Designing a minibinder for SsgB

A tryptophan on a β-strand is the most distinctive residue of this site on SsgB, a sporulation-specific cell division protein from Frankiaceae. Leucine, valine and proline side chains offer further nonpolar surface, bordered by loops and polar residues. All structures and outcomes here are computed estimates, with nothing measured.

Target: MTIRHDSITAELALRLVVPGGAPVPVAATVRYEPADPYAISIGFRTGADEVVEWTFARQLLSDGVRRPAGDGDVQVWPAAQSGGRIVCLSLSSPSGHALFEMPRSEVLAFLRRTYSAVPLGGESDIIDLDAELALLIWGGPER

Starting binder, 90 residues: MSRRSRFDYRRQSFILSGEYEGWSVSLESDDDGAISILVMDRNGKPMLHMDENGEVFFDNFPSAEEREKFKEFLRNNPEFKRLLREIKSQ

The two are predicted to dock like this:
Amino acid sequence: MTIRHDSITAELALRLVVPGGAPVPVAATVRYEPADPYAISIGFRTGADEVVEWTFARQLLSDGVRRPAGDGDVQVWPAAQSGGRIVCLSLSSPSGHALFEMPRSEVLAFLRRTYSAVPLGGESDIIDLDAELALLIWGGPER
Amino acid sequence: MSRRSRFDYRRQSFILSGEYEGWSVSLESDDDGAISILVMDRNGKPMLHMDENGEVFFDNFPSAEEREKFKEFLRNNPEFKRLLREIKSQ
């Protein structure tokens, strides 16, 4: 049995919402690395050589597909437009706000791939290894 | 209307004046004719996202009272009413 640490990626065609203007198409790569099982990252193509990357909880994205979810700087919610075909991603920083519309079906497909690799509730099996190594180094409890 | 992109052919928007000066309101219809309304403040912060019946997908108001006050303001806004009628007729 081999456990692979291959990253899981998907290319998304996003819409950047512009106040009072036409939405701008933005290419983005969403990534999940099983070795970092609680997090996902999204890299936004902002220019020919420019990528802006944000990292946040996989659970936040998974929750946000169904109902509004957020932890301040990152908020995710479903929109019922076209039968709920869009998931909104709002990013906040001291310099401003960005709102992206993401295709719901592609976000769900990506999440399903990540949960196939590391199931819900299985994330701690990967991360607890560091805690067990610390116990071995400093003398863990015996049972 | 030559200024619309493929993302805009079912989209109308305007900027509020008065109490909410500088806030943007966007109305968008999908292929099924369902209309969504997105409101952002003057800094681009999303403040309200809802359907044409007022069912809220998301809001960023400090209270339900402030959200409902804004919804009432918008419901009575002449430009909003005009654009809503226009987008429904397409």
């Amino acid at each position: 049995m081999t456990i692979r640490h291959d990253s899981i990626t998907a290319e998304l065609a996003l819409r950047l919402v512009v106040p009072g203007g036409a939405p701008v198409p933005v290419a983005a790569t969403v990534r999940y690395e099983p070795a970092d099982p609680y997090a996902i990252s999204i890299g936004f193509r902002t220019g020919a050589d420019e990528v802006v990357e944000w990292t946040f909880a996989r659970q936040l994205l998974s929750d946000g597909v169904r109902r509004p979810a957020g932890d301040g700087d990152v908020q995710v919610w479903p929109a019922a437009q076209s039968g709920g075909r869009i998931v909104c991603l709002s990013l906040s920083s001291p310099s401003g706000h960005a709102l992206f519309e993401m295709p719901r079906s592609e976000v769900l497909a990506f999440l399903r791939r990540t949960y196939s690799a590391v199931p819900l509730g299985g994330e701690s099996d990967i991360i607890d290894l560091d805690a067990e190594l610390a116990l071995l180094i400093w003398g863990g409890p015996e049972r | 209307m030559s200024r619309r992109s493929r993302f805009d052919y079912r989209r109308q928007s305007f900027i509020l004046s008065g109490e909410y000066e500088g806030w943007s309101v966007s109305l968008e219809s999908d292929d099924d004719g369902a209309i969504s309304i997105l409101v952002m403040d003057r800094n681009g912060k999303p403040m309200l996202h809802m359907d044409e019946n007022g069912e809220v997908f998301f809001d960023n108001f400090p209270s339900a009272e402030e959200r409902e006050k804004f919804k009432e303001f918008l419901r009575n806004n002449p430009e909003f009413k005009r654009l809503l009628r226009e987008i429904k007729s397409q």

The binder meets the target mainly through its own strands. Each variant carries replacements in the baseline, the best design so far, and is compared with it. Target residues are labelled as such; all others are the binder's.

1. What does K45M/P46K/F57L do to the starting design? Result: It ranks far lower, with no reliable placement on the target. In the baseline, loop residue K45 lies against target H97, P46 against target W77 and L99, and strand residue F57 against target A79 and A80. All of these change together, so the cause cannot be singled out.

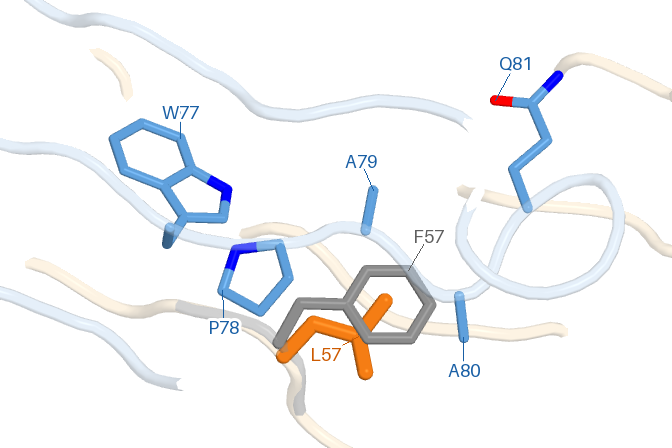
F57L near target W77, A79 and A80, with the variant overlaid on the earlier pose; in close-ups, old side chains are gray, new ones orange and target residues blue. Here and below, any dashes link polar atoms that lie close in one sampled model; some don't hold up in repeat predictions, and the text doesn't count them.

2. How does I15P/E28W compare? Result: The rank is essentially unchanged, and the baseline stays. Position 15 loses only a faint contact with target G20. On the second strand, W28 gives up glutamate's salt bridge to target R15 but also removes a negative charge near target E101. New salt bridges elsewhere, including R11 to target E101, may compensate.

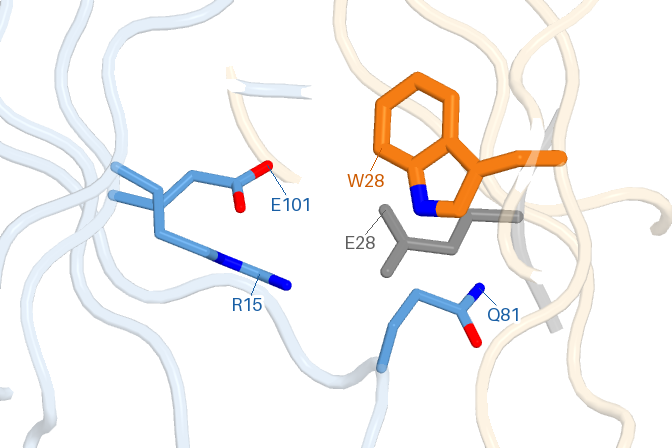
E28W beside target R15 and E101.

3. What follows from E28N/L38V? Result: This variant is expected to be a weaker binder. N28 cannot keep the salt bridge to target R15, and the shorter V38, on the third strand, hardly reaches target L99. S36 also stops nestling against target Q81. Since variant 2 tolerated losing that bridge, the shortened leucine is a plausible cause.

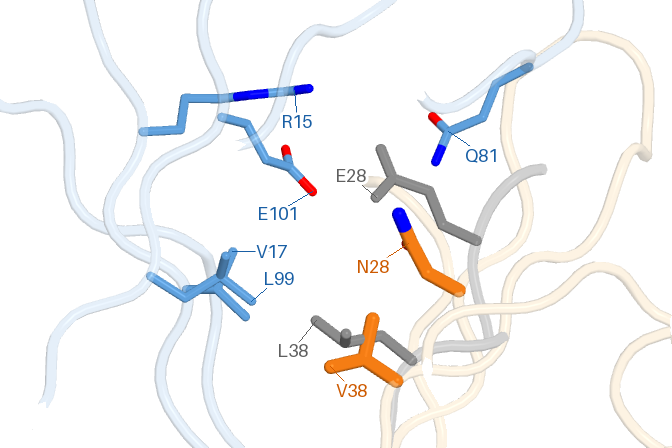
E28N and L38V with target R15, V17, L99 and E101.

4. How does A34E/M40F/H49N fare? Result: It ranks much lower. E34 gains contact with target Q81 and S82, F40 covers target V17, P19 and L99 as methionine did, and N49 keeps a hydrogen bond to target W77. P46 loses touch with that tryptophan, but the contacts hardly explain so large a drop.

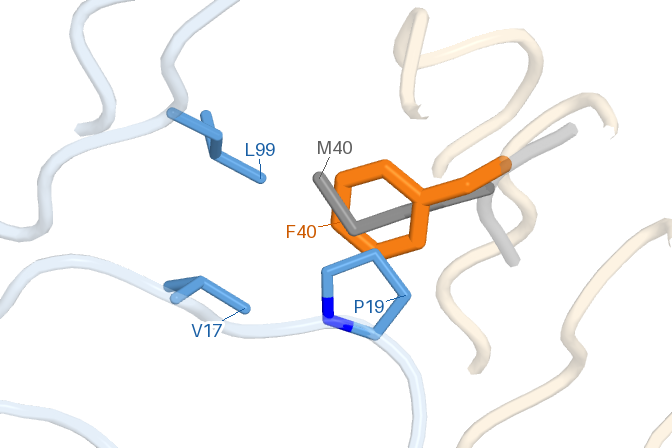
M40F facing target V17, P19 and L99.

5. What about R10K/I35V/M40F? Result: It is expected to be a stronger binder and becomes the baseline. Positions 10 and 35 make no lasting target contact before or after. F40 meets target V17, P19 and L99, where a rigid ring may fit better than flexible methionine, though its effect is not isolated. The drop in variant 4 therefore probably involves A34E or H49N.

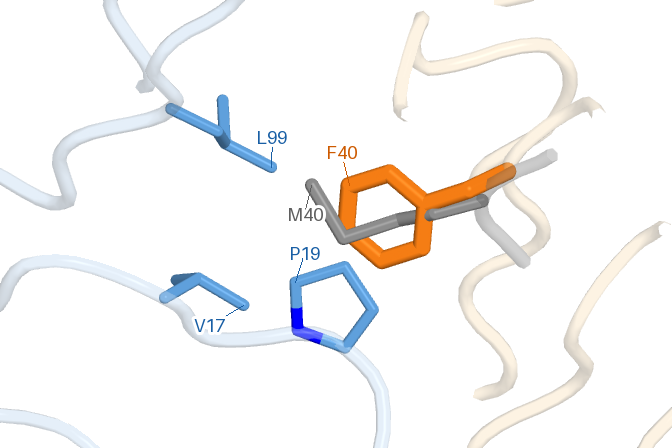
M40F alongside target V17, P19 and L99.

6. Where does G44F/P46K rank? Result: Far lower, and the complex cannot be modelled with confidence. G44 only grazed target H97, while P46 rested on target L99. Glycine permits unusual backbone angles and proline restricts them, so replacing both may distort this loop.

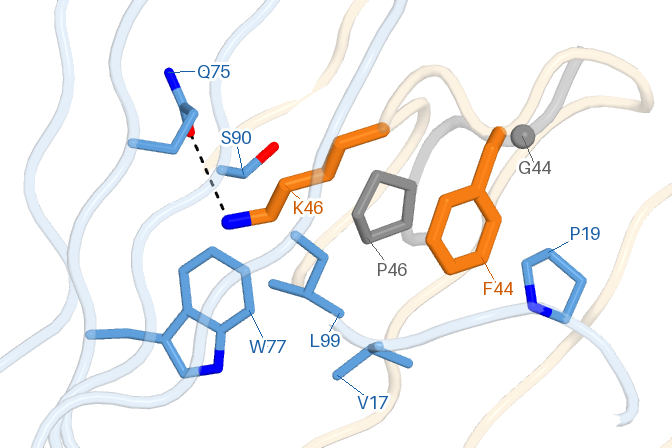
P46K and G44F near target P19, W77 and L99.

7. What is the effect of H49Y/F57L? Result: A much weaker binder is expected. Y49, on the fourth strand, trades histidine's hydrogen bond to target W77 for broad contact and a bond to the backbone of target A80. L57 leaves target A79 and reaches target P68 and W77. The binder shifts, separating F40 from target L99 and N60 from target Q75, so the added contacts may come at the expense of overall fit.

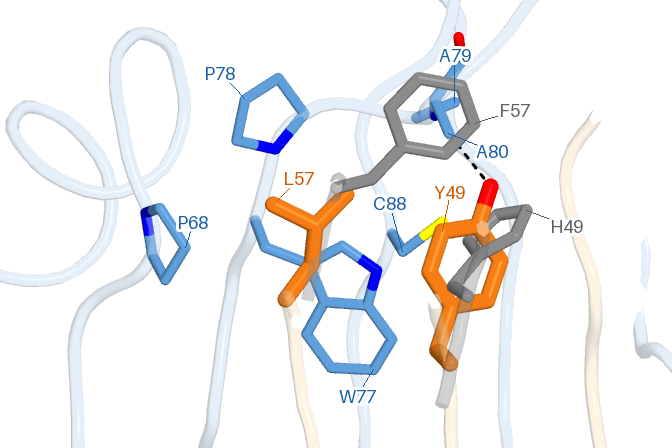
F57L and H49Y among target P68, W77, A79, A80 and C88.

8. What happens with K45Q/P46Y/N60Q? Result: The variant ranks far below the baseline and finds no dependable binding position. It alters the loop residues lying on target H97 and L99, and lengthens N60, which hydrogen-bonded to target Q75. As in variants 1 and 6, losing P46 is a possible cause.

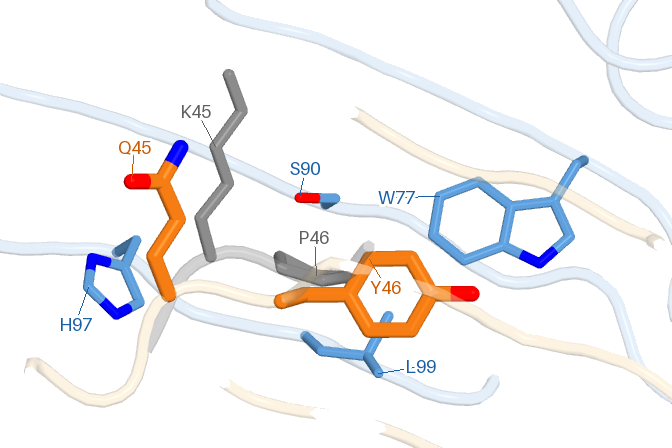
P46Y and K45Q near target W77, H97 and L99.

9. How does F40Q/F58Y perform? Result: It ranks lower. Q40 retains target P19 but loses target V17 and L99, and a polar amide probably suits that nonpolar patch poorly. On the fifth strand, Y58 keeps target W77 but loses target Q75, as does N60.

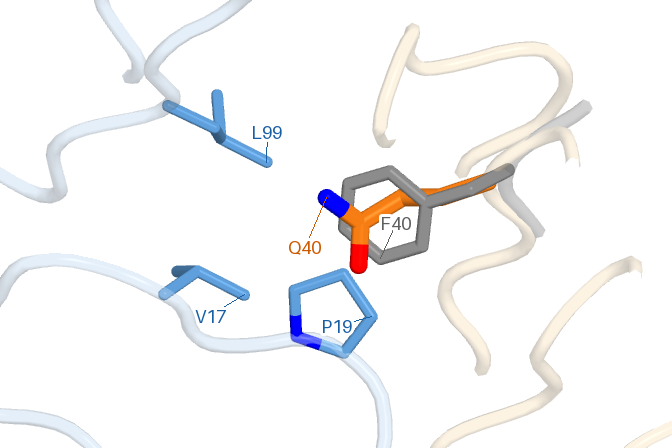
F40Q facing target V17, P19 and L99.

10. What comes of K45A/F58M? Result: It ranks about level with the baseline, which is kept. A45 still touches target H97, suggesting that lysine's charge is dispensable. M58 holds target W77 without reaching target Q75, so a flexible hydrophobic chain appears adequate here. P46 loses contact with target L99 while Y9 gains target S82.

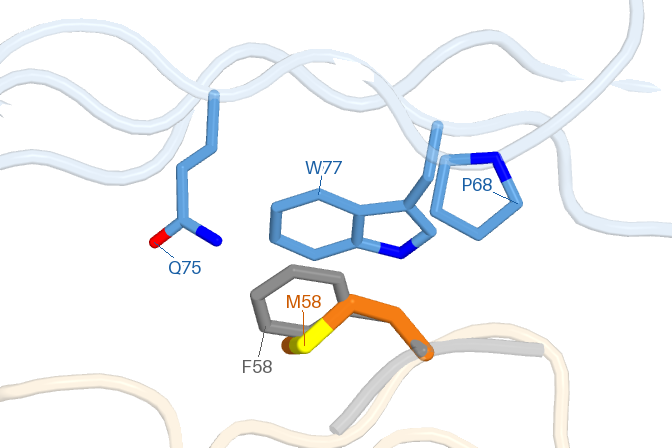
F58M with target P68, Q75 and W77.

11. And K45H/F57E/F58Y? Result: This is expected to be a far weaker binder. H45 adds a hydrogen bond to target H97, but E57 keeps only target A79, and both Y58 and N60 lose target Q75. Placing a carboxylate where an aromatic ring covered the target's alanines is a likely cost.

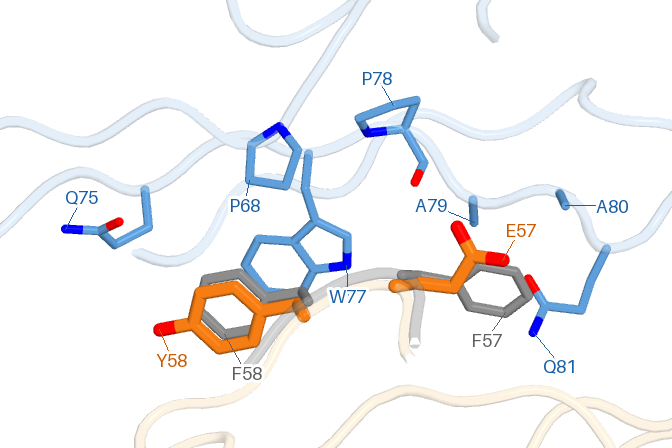
F57E and F58Y near target Q75, W77, A79 and A80.

12. What does D30L/D31E/N43K do? Result: The rank hardly moves, and nothing is carried forward. L30 contacts target Q81 in place of S82, E31 loses a slight touch on target S82, and K43 skims target H97 as asparagine did. These peripheral positions seem to accept moderate changes.

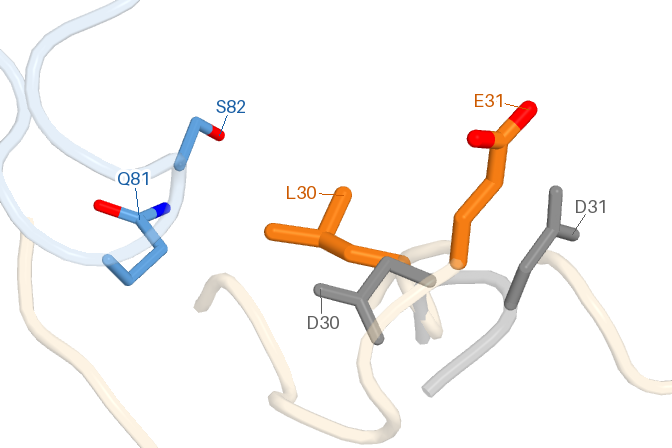
D30L and D31E by target Q81 and S82.

13. How does F40W/H49I turn out? Result: It ranks much lower, with its placement on the target uncertain. Tryptophan may be too large for the patch of target V17, P19 and L99, and isoleucine cannot make histidine's hydrogen bond to target W77. Either could be responsible.

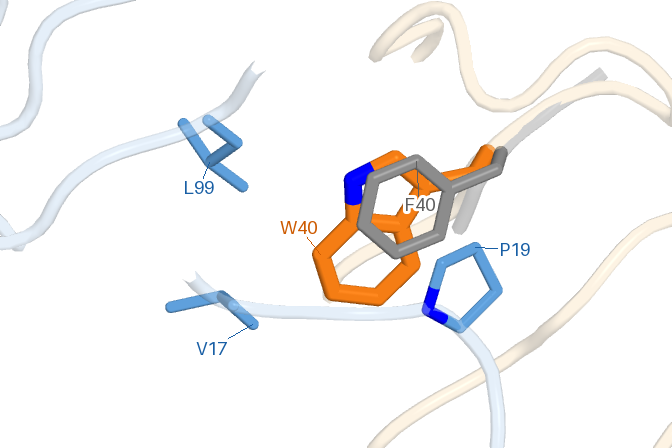
F40W near target V17, P19 and L99.

14. What follows from S26I/L38A/F58L? Result: The expectation is a much weaker binder. I26 only brushes target V17, V18 and P19, much as serine brushed target G20. A38 no longer reaches target L99, and L58 keeps target W77 but not Q75. The binder shifts, and P46 also leaves target L99. Together with variant 3, this suggests that position 38 needs leucine's reach.

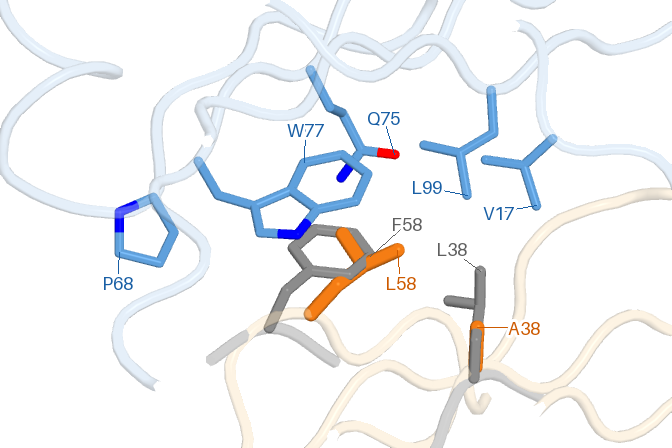
F58L and L38A with target V17, Q75, W77 and L99.

15. Where does E28M/F40M/P46G stand? Result: Far lower in rank. M28 loses the salt bridge to target R15, M40 loses target L99, and G46 scarcely meets that leucine. The binder moves, bringing F7 against target I86, M102 and P103. Those contacts apparently do not make up for thinner coverage of target L99 or a looser loop.

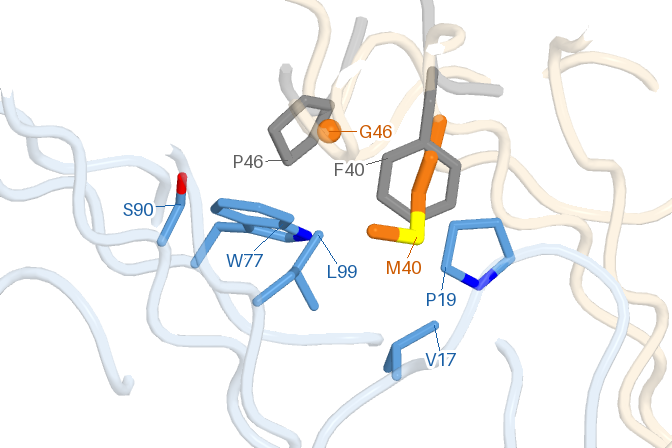
F40M and P46G near target V17, P19, W77 and L99.

16. What is the effect of S26N/F57Y? Result: The variant ranks higher and becomes the baseline. On the second strand, where serine just grazed target G20, N26 hydrogen-bonds to the backbone of target V18 and G20. Y57 keeps a ring against target A79 and A80 and adds a hydrogen bond to the backbone of the latter. S13 also settles against target G20, and L38 against target V17. Both replacements plausibly help by adding polar bonds without sacrificing packing, but their shares are unknown.

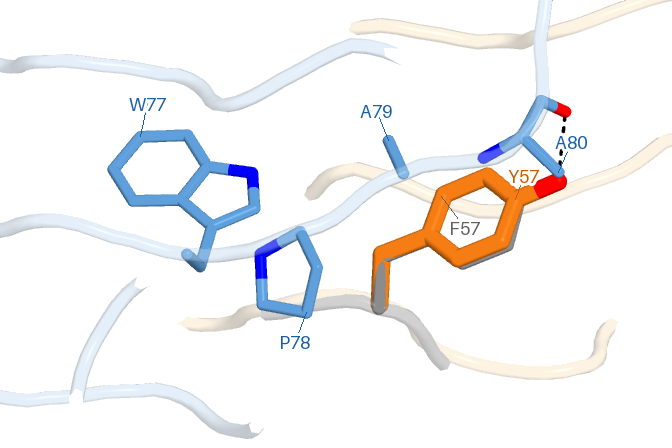
F57Y beside target A79 and A80.

17. How does S13Q/D30Y/F40L fare? Result: It ranks far lower, and no trustworthy arrangement emerges. S13, on the first strand, sat against target G20 and bonded to its backbone, a spacing that glutamine may be too long for. Y30 adds bulk where aspartate met target S82, and L40 removes the ring from target V17, P19 and L99. Their effects cannot be separated.

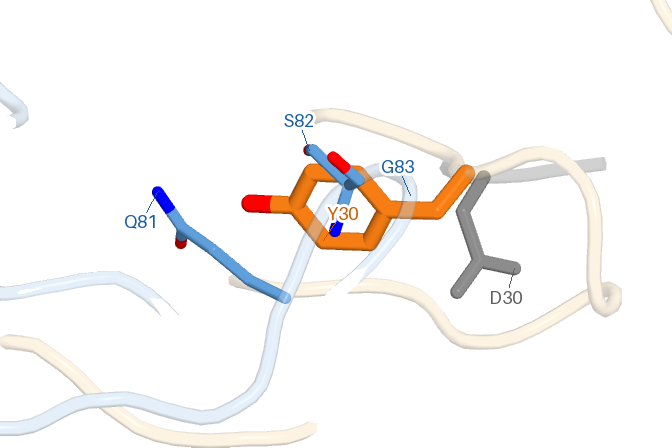
D30Y near target Q81, S82 and G83, with the variant overlaid on the earlier pose.

18. What about S36Y/F58Y? Result: It is expected to be a comparable binder, and the baseline stays. Y36 exchanges serine's hydrogen bond to target Q81 for packing against target A80 and Q81. Y58 retains target Q75 and W77, although N60 loses its bond to target Q75 and L38 leaves target V17. Tyrosine seems tolerable at 58, pointing toward other replacements as the main costs in variants 9 and 11.

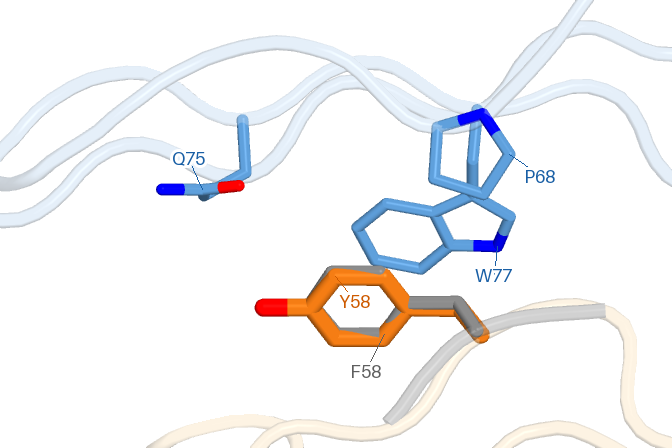
F58Y with target P68, Q75 and W77.

19. What happens with D30W/N43Y/G44Q? Result: A far weaker binder is expected. W30 moves from target S82 to Q81 and I86, Y43 still only skims target H97, and Q44 presses on target P19, which glycine merely brushed. The binder shifts, losing S13's packing against target G20, N26's bond to target V18 and E28's salt bridge to target R15. Added bulk at 30 or 44 may push it out of position.

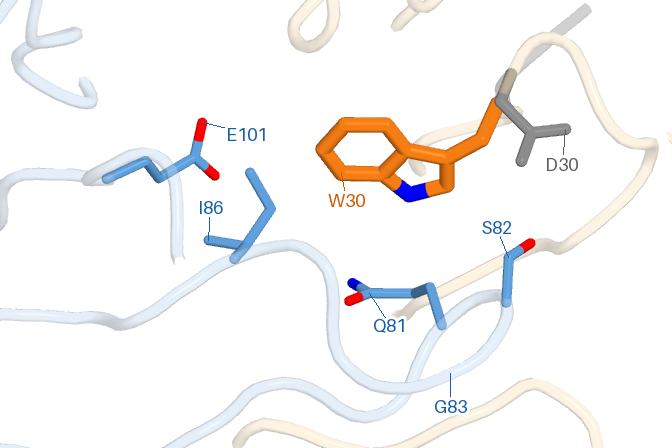
D30W near target Q81, S82 and I86.

The best design is variant 16, carrying R10K/S26N/I35V/M40F/F57Y. It ranks higher than the start, and its interface is predicted with confidence.

Final binder: MSRRSRFDYKRQSFILSGEYEGWSVNLESDDDGAVSILVFDRNGKPMLHMDENGEVYFDNFPSAEEREKFKEFLRNNPEFKRLLREIKSQ

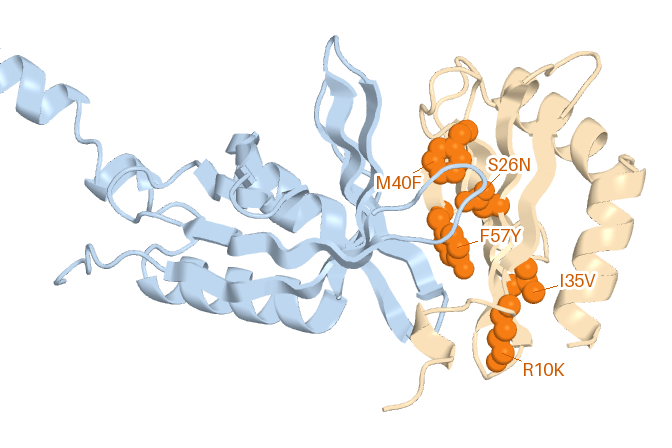
The final complex, with the target pale blue, the binder pale orange and side chains that differ from the start as orange spheres.

What does this target want? Because replacements come in groups, preferences at single positions are inferences. The predictions favor hydrophobic coverage of target V17, P19 and L99 by leucine at 38 and phenylalanine at 40. Around target W77, they favor proline at 46, a hydrogen-bonding histidine at 49, and phenylalanine at 58, where methionine or tyrosine also seems acceptable. On either side, they favor bonds to the target's backbone: S13 and N26 at the loop around target G20, and an aromatic Y57 at target A80. Positions 28, 36 and 45 appear more forgiving.

The predictions argue against shortening L38, putting a polar or oversized side chain at 40, removing the ring at 57, replacing P46 or H49, and adding large aromatics at 30 or bulk at 44. New contacts tend not to pay when they displace the binder.